User: The target is a head-to-tail stopper protein, and the binder is a nanobody, numbered sequentially along its chain rather than by an antibody scheme.

Target sequence: MSRHRRGIPAVFDVEHLPFNGTGADDYGNDVESWGEPDPRKFVTFIDPQSDELDLPGHIRDSVDVGIIVLPDFGPVSPRDREVIDGTVYDVVGQPKDYTRIPSLTGGGCYVVTLKVVKSS

Starting nanobody: QVQLQESGGGLVQPGGSLRLSCAASGFTFSISLEFWVRQAPEKGLEWVSTIGSLDRGTYYKDSVKGRFTVSRDNAKNTLYLQMNSLKPEDAAQYYCAKLNFIGDEYNDEDYAEEYRGQGTQVTVSS

Predicted starting complex, target first:
């Protein structure tokens, strides 16, 4: 019997950018592209350097931040991007599945690990 | 081994104020307390507020917005909820809550651990 179905909600905004593969820029050049922004919500940020997220050390250096998402967040793949407060992040790897036990989120969650896309 | 201790509840009249505290201990590296939830009799847990890690903002259930203020003192590992203009519908057991995510380096399984304390009771008499 699940006791935590009405858990902590996803309140933070994110724009999910699905990877589309090869497209054309405004000048007709072949470039990698991402599709239309898909507005989604996530539960909160998680610091990969804290007790809150236990990552292997070499992967920890590849990740700038994690986000906790609910199961209804939508599909996420490694080449996708997330835009949070104007900052663009690459998705690093597949989301980590934490649905094995009931949680305050009402049915488990996933952690999506992110790396900042450098603009400079 | 993370332990959470809520305090500051009590009996107040409508329109009154209380300040709740939640102190964390038993962590190894660092912890960020983010969530207040509450439970009234015969009801499930209800989310009240979130304060994001790294100063990434505060969010509130609509019915408490403008009346409640969540804050955090990272030096003391303590989360606060200032509750003003209290109403009878705010009466509940209040908990702070924490989620940890455990990998498989020394465990065979990935899973989330959920922590909350024993709670602190807020009663609003009318």
């Amino acid at each position: 019997m699940s006791r935590h179905r009405r858990g902590i909600p996803a309140v933070f905004d994110v724009e999910h950018l699905p990877f589309n593969g090869t497209g054309a820029d405004d000048y007709g050049n072949d470039v990698e592209s991402w599709g239309e922004p898909d507005p989604r919500k996530f539960v909160t940020f998680i610091d990969p350097q804290s007790d809150e997220l236990d990552l292997p050390g070499h992967i920890r250096d590849s990740v700038d931040v994690g986000i906790i998402v609910l199961p209804d967040f939508g599909p996420v793949s490694p080449r996708d991007r997330e835009v949070i407060d104007g900052t663009v992040y690459d998705v690093v790897g597949q989301p980590k599945d934490y649905t094995r036990i009931p949680s305050l989120t009402g049915g488990g969650c996933y952690v999506v690990t992110l790396k900042v896309v450098k603009s400079s | 081994q993370v332990q959470l201790q809520e305090s500051g509840g009590g009996l107040v009249q409508p329109g009154g104020s209380l300040r709740l505290s939640c102190a964390a201990s038993g962590f190894t590296f660092s912890i960020s307390l983010e969530f207040w939830v509450r439970q009234a009799p015969e009801k499930g847990l209800e989310w009240v507020s979130t304060i994001g890690s790294l100063d990434r903002g505060t969010y509130y259930k609509d019915s408490v917005k403008g009346r409640f203020t969540v804050s955090r003192d990272n030096a003391k590992n303590t989360l606060y909820l200032q509750m003003n203009s209290l109403k009878p519908e705010d009466a509940a057991q209040y908990y702070c809550a924490k989620l940890n995510f455990i990998g498989d380096e020394y465990n065979d399984e990935d899973y989330a651990e959920e922590y909350r304390g024993q709670g602190t009771q807020v009663t609003v008499s009318s």

How does this design sit on the target?

Advisor: Nothing here is measured in a lab: the structures are computed, and each effect reflects how a prediction model rates the interface.

In the nanobody's CDR3, F101 lies against target I46, I68, Y98, C109 and V111, while K98 and D110 form salt bridges with target E52 and K96. In CDR1, E34 hydrogen-bonds to target T44, and F35 meets target I8, V43 and T44. CDR2 sets R56 on target F45 and Y59 on target V11 and F12, and framework W47 covers target I8 and P9.

User: Each round mutates the parent sequence, meaning the best nanobody so far. What does F29N in CDR1 do?

Advisor: F29N is predicted to be damaging. The phenylalanine only grazes target D51, yet with asparagine the model cannot place the nanobody reliably. So faint a contact does not explain this; the ring may instead support the loop's shape.

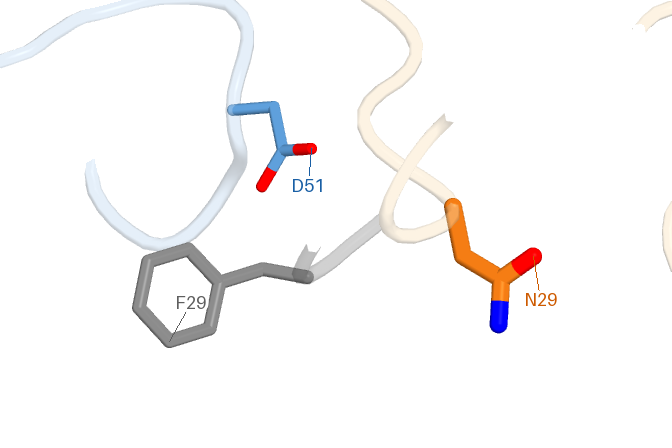
F29N near target D51, overlaid on the parent's pose, with the old side chain gray, the new one orange and target residues blue. These views use one predicted model apiece and draw its polar contacts as dashes; the description keeps to bonds found in a majority of the models.

User: And S30K, next door?

Advisor: It ranks lower. Serine brushes target S50, whereas lysine finds no lasting partner. The nanobody shifts, losing its K98 salt bridge to target E52 and the backbone hydrogen bonds from its F101 to target E52 and D54. The cost may therefore arise away from the mutated site.

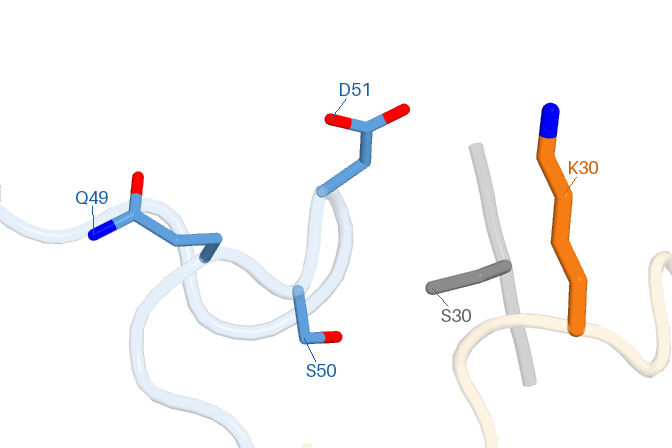
S30K beside target Q49, S50 and D51.

User: What about S53T in CDR2 with F101M in CDR3?

Advisor: The pair is predicted to be tolerated, without a gain, so the parent sequence stays. Binder position 53 remains in light contact with target F45. Methionine keeps the ring's partners and adds target L53, suggesting that a flexible hydrophobic side chain can fill the same space.

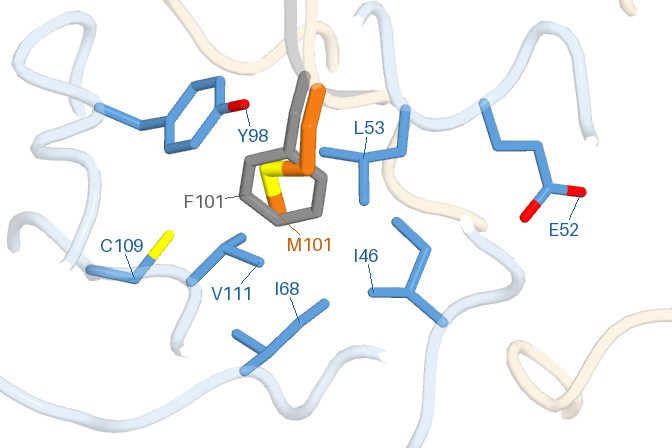
F101M among target I46, L53, I68, Y98, C109 and V111.

User: How does E114I in CDR3 fare?

Advisor: E114I is predicted to be advantageous and enters the parent sequence. Glutamate rests on target L104, while isoleucine meets target I8, a plausible hydrophobic match. The pose also changes, moving binder L99 from target L104 to I68, so the benefit need not be purely local.

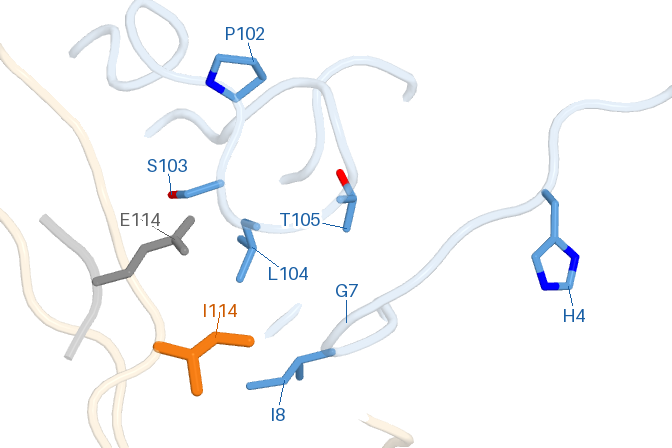
E114I with target I8, S103, L104 and their neighbors.

User: What happens with F101K?

Advisor: The predicted effect is strongly negative. The phenylalanine sits among target I46, L53, I68, Y98 and V111, and with lysine no dependable pose emerges. Since the methionine variant holds its rank, the likely problem is putting a charge into a greasy patch, more than losing the ring.

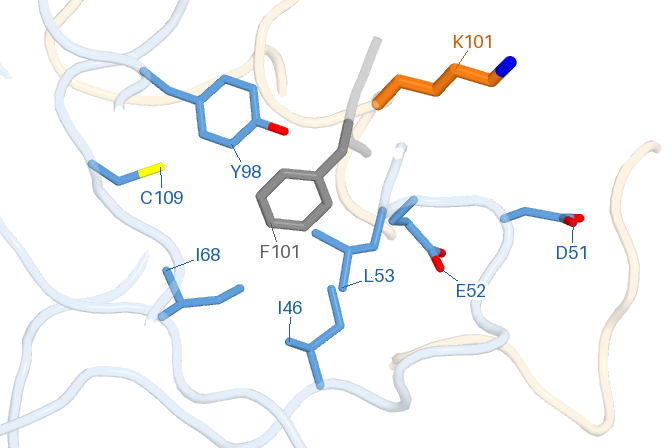
F101K amid target I46, L53, I68 and Y98.

User: And I31D in CDR1 with T50S in CDR2?

Advisor: This variant is far less likely to bind, by the model. In the parent sequence, I31 skims target E52 and T50 presses on target V11 and F12; the variant has no trustworthy placement. Aspartate might repel that glutamate, and serine lacks a methyl group for packing, but the two effects cannot be separated.

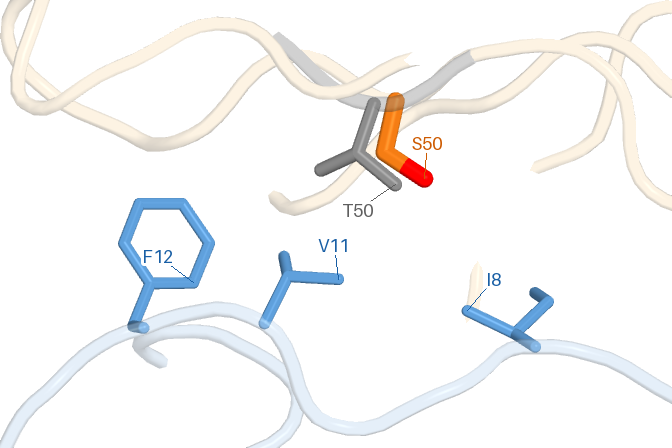
T50S, overlaid on the parent's pose, near target I8, V11 and F12.

User: What comes of combining N100S, G103Y, A112L and I114E in CDR3?

Advisor: The combination ranks higher and becomes the parent sequence. Binder Y103 lies against target I59 and R60 and makes a backbone hydrogen bond with target H58, where glycine only brushed target D54. Binder L112 rests on target I68 and Y98, replacing alanine's faint contacts. The restored E114 leaves target I8 to hydrogen-bond with target S103 and the L104 backbone, while binder position 100 stays marginal.

The larger side chains plausibly fill unused space, but the pose moves and no single mutation can take the credit.

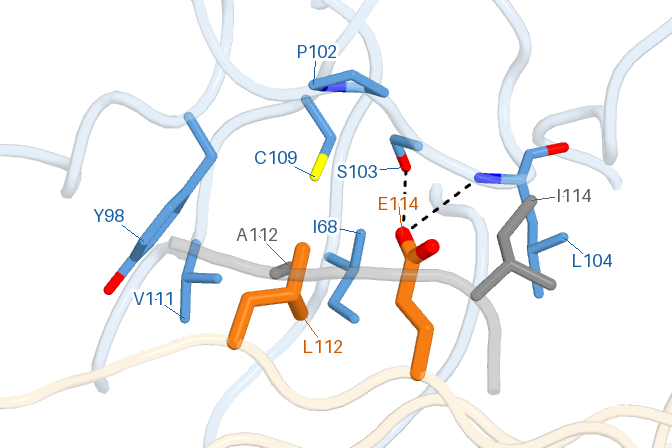
I114E and A112L near target I68, Y98, S103 and L104, with the old binder overlaid on the new pose.

User: What does Y59V do in CDR2?

Advisor: Y59V is predicted to be harmful. Valine still reaches target V11 and F12, though binder L99 loses target T44. The small branched side chain may cover this hydrophobic surface less fully than a flat ring.

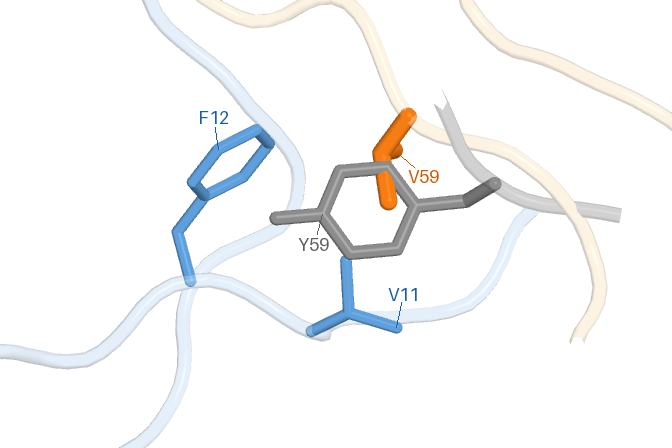
Y59V against target V11 and F12.

User: How about F27I in CDR1 with S100T, Y103W and L112R in CDR3?

Advisor: That set ranks much lower. Binder position 27 loses target L53, T100 meets target E52, and W103 moves to a site including target L55, P56 and K96. Binder R112 gains hydrogen bonds but gives up target I68. As the nanobody repositions, its E34 and F35 lose their hold on target T44. The new contacts apparently fail to repay those disrupted, though no mutation can be singled out.

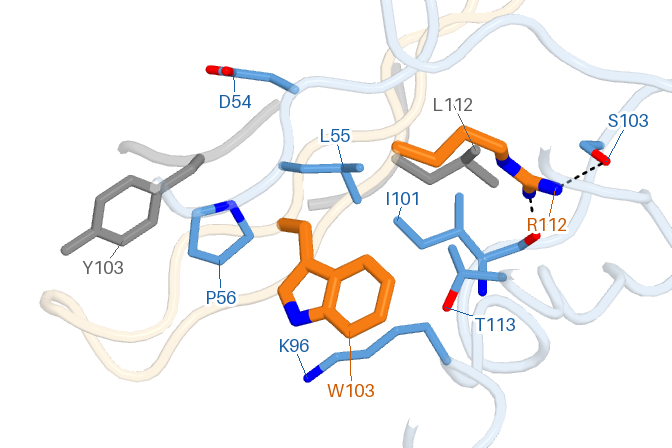
Y103W and L112R near target L55, P56, K96, I101 and S103, with the old binder overlaid on the new pose.

User: And Y59F with the CDR3 mutations L99S, I102P and E105D?

Advisor: The predicted effect is negative. Binder F59 keeps tyrosine's partners, and position 105 stays peripheral. However, S99 only skims the surface where leucine lay against target T44, I68 and L104, and P102 loses isoleucine's contact with target L55. Binder D110 also loses its salt bridge to target R60 in the altered pose. Reduced hydrophobic packing is a plausible cause, though it is not isolated.

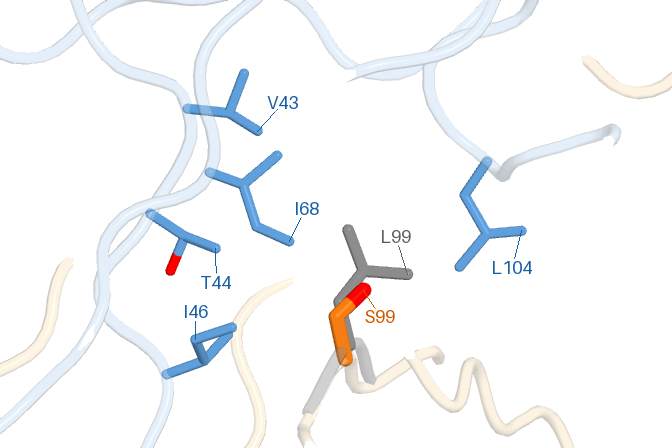
L99S with target T44, I46, I68 and L104.

User: What about Y111N in CDR3?

Advisor: Y111N is predicted to be harmless, but is not carried forward. Tyrosine bonds to target Y98 through its backbone, which may explain why the ring is dispensable. Asparagine only grazes that residue, and binder L112 loses target I68, without an evident penalty.

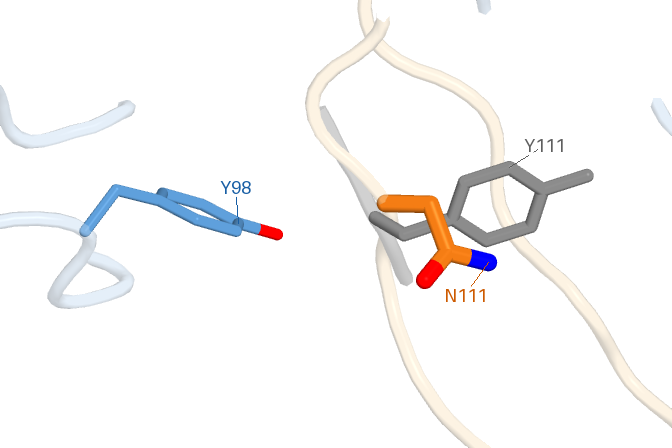
Y111N beside target Y98.

User: And E105S in the same loop?

Advisor: It ranks about level, leaving the parent sequence unchanged. Both glutamate and serine make only glancing contact with target H58, so the negative charge seems to contribute little.

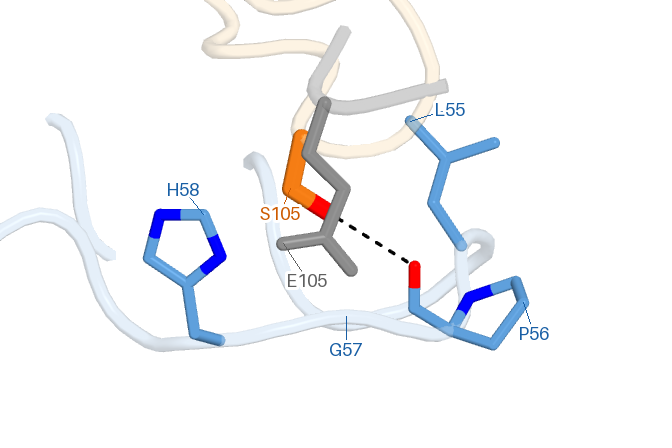
E105S near target L55, P56, G57 and H58.

User: What do I31K and L33D do in CDR1?

Advisor: Together they are predicted to be helpful, and both join the parent sequence. Binder K31 rests on target S50, which isoleucine hardly reached. Binder L33 had no consistent partner, but D33 touches target F12 and hydrogen-bonds to target T44 and the F45 backbone. Meanwhile, binder E34 gives up its own bond to target T44.

A short carboxylate seems well suited to the polar groups along this target strand, although this round does not separate the two mutations.

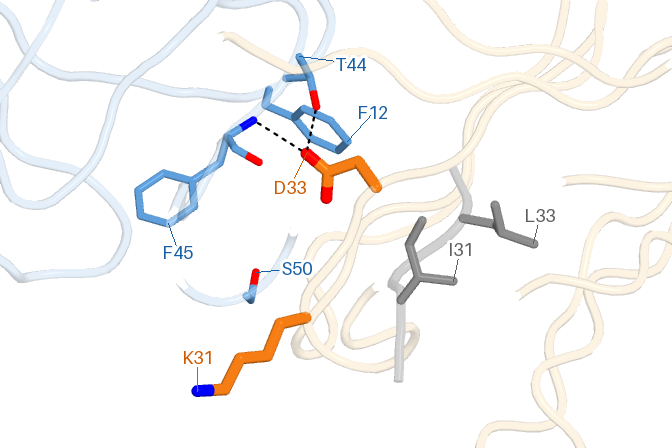
L33D and I31K with target F12, T44, F45 and S50, with the old binder overlaid on the new pose.

User: How does E105R compare?

Advisor: E105R is predicted to be tolerated, and the parent sequence keeps glutamate. That residue now lies against target G57, which arginine merely brushes. Along with the serine variant, this charge reversal suggests that the position has little preference for charge.

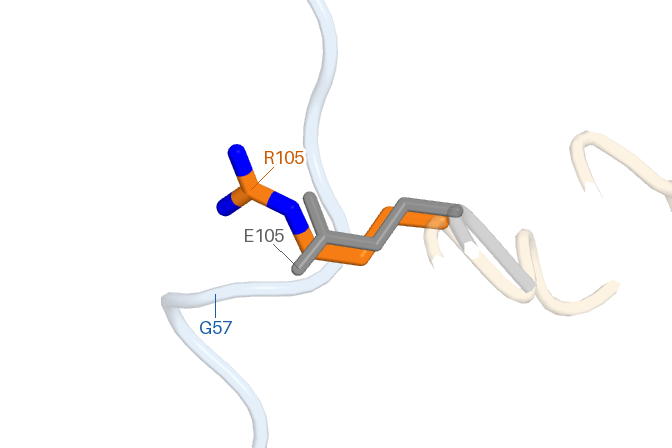
E105R next to target G57.

User: What about D33R, R56Y, L99A and E114R, across all three CDRs?

Advisor: They are predicted to be severely damaging, and the model settles on no convincing pose. The mutations remove the aspartate that bonds to target T44 and F45, the arginine that pairs with target D85, the leucine on target T44 and L104, and the glutamate that bonds to the target L104 backbone. Any of these losses could matter.

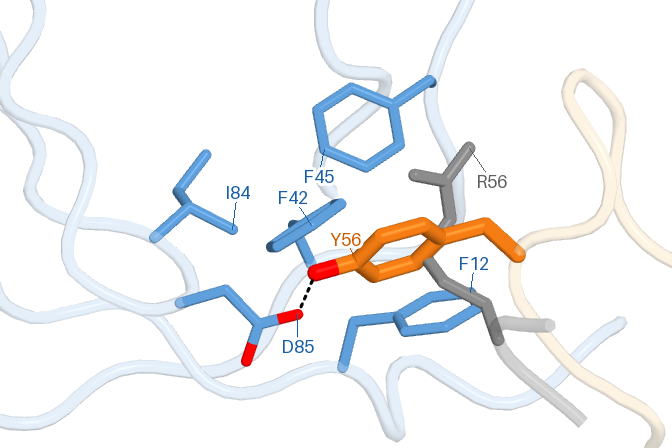
R56Y among target F12, F42, F45, I84 and D85.

User: And T50L in CDR2?

Advisor: T50L ranks far lower. Threonine fits against target V11 and F12, while leucine retains only F12. Despite some new contacts elsewhere, binder D33, V37 and R56 lose their packing against target F12, I8 and D85, respectively. Leucine is probably too bulky here, even though the surface is hydrophobic.

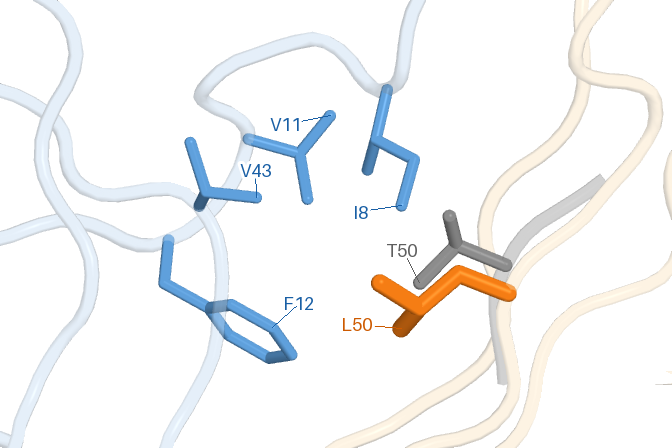
T50L with target I8, V11, F12 and V43.

User: What does K31H do in CDR1?

Advisor: Its predicted effect is roughly neutral, so lysine stays. Histidine touches target S50 more lightly, at no clear cost. This hints that binder D33 matters more than K31 in their joint gain, without proving it.

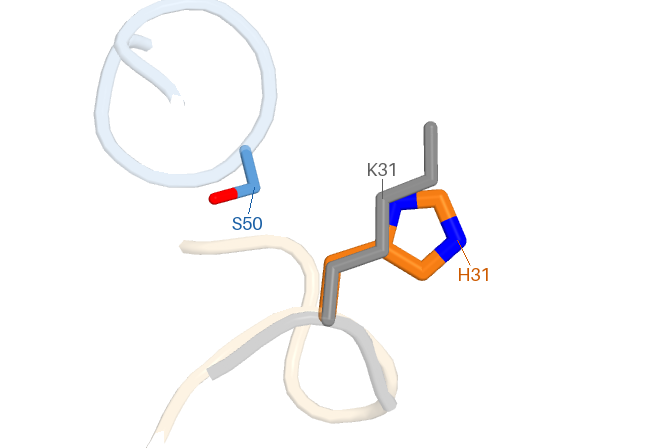
K31H beside target S50.

User: And F35Q, also in CDR1?

Advisor: F35Q is predicted to be harmless, though it does not displace the parent sequence. Glutamine keeps the ring's contact with target I8 but loses target T44, and binder I102 and Y103 slip off target H58. An aromatic side chain appears optional here.

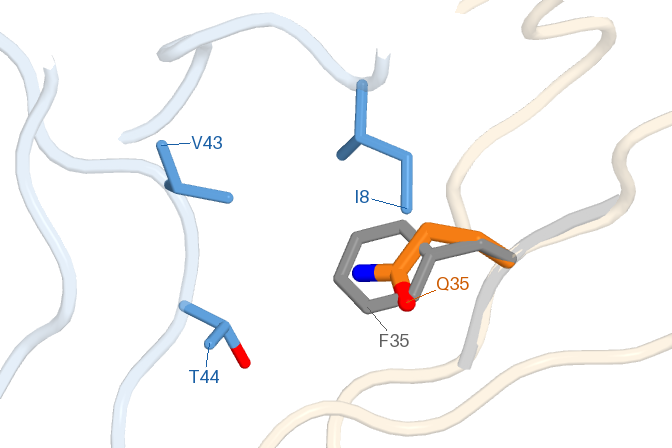
F35Q near target I8, V43 and T44.

User: Which design ranks highest overall?

Advisor: The one carrying I31K, L33D, N100S, G103Y and A112L, with position 114 back at its original glutamate. By the model, it is far more likely to bind than the start, and its interface is predicted with confidence.

Its sequence: QVQLQESGGGLVQPGGSLRLSCAASGFTFSKSDEFWVRQAPEKGLEWVSTIGSLDRGTYYKDSVKGRFTVSRDNAKNTLYLQMNSLKPEDAAQYYCAKLSFIYDEYNDEDYLEEYRGQGTQVTVSS

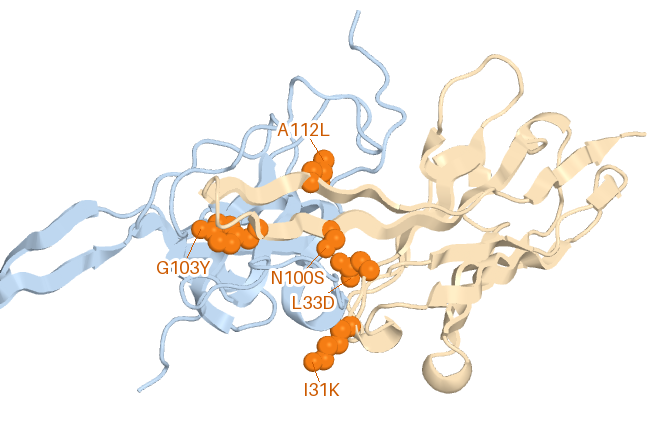
The whole final complex, with the target pale blue, the binder pale orange and side chains that differ from the start as orange spheres.

User: What does this target want from a binder?

Advisor: The predictions favor hydrophobic packing bordered by well-placed polar groups. Single mutations give the clearest evidence: binder position 101 suits a large nonpolar side chain against target I46 and V111, while a compact threonine at 50 and an aromatic ring at 59 suit target V11 and F12.

Grouped mutations and modelled contacts also support binder D33 bonding to target T44 and F45, L99 on target T44 and L104, Y103 along target H58 and R60, and L112 on target I68 and Y98. Salt bridges link binder R56 to target D85 and binder D110 to target R60 and K96, while framework W47 covers target I8 and P9, though none of these is tested alone.

Binder positions 31, 35, 105 and 111 allow some variety. The predictions argue against lysine at 101, leucine's bulk at 50, valine at 59, asparagine at 29 and lysine at 30, and against replacing several established contacts at once.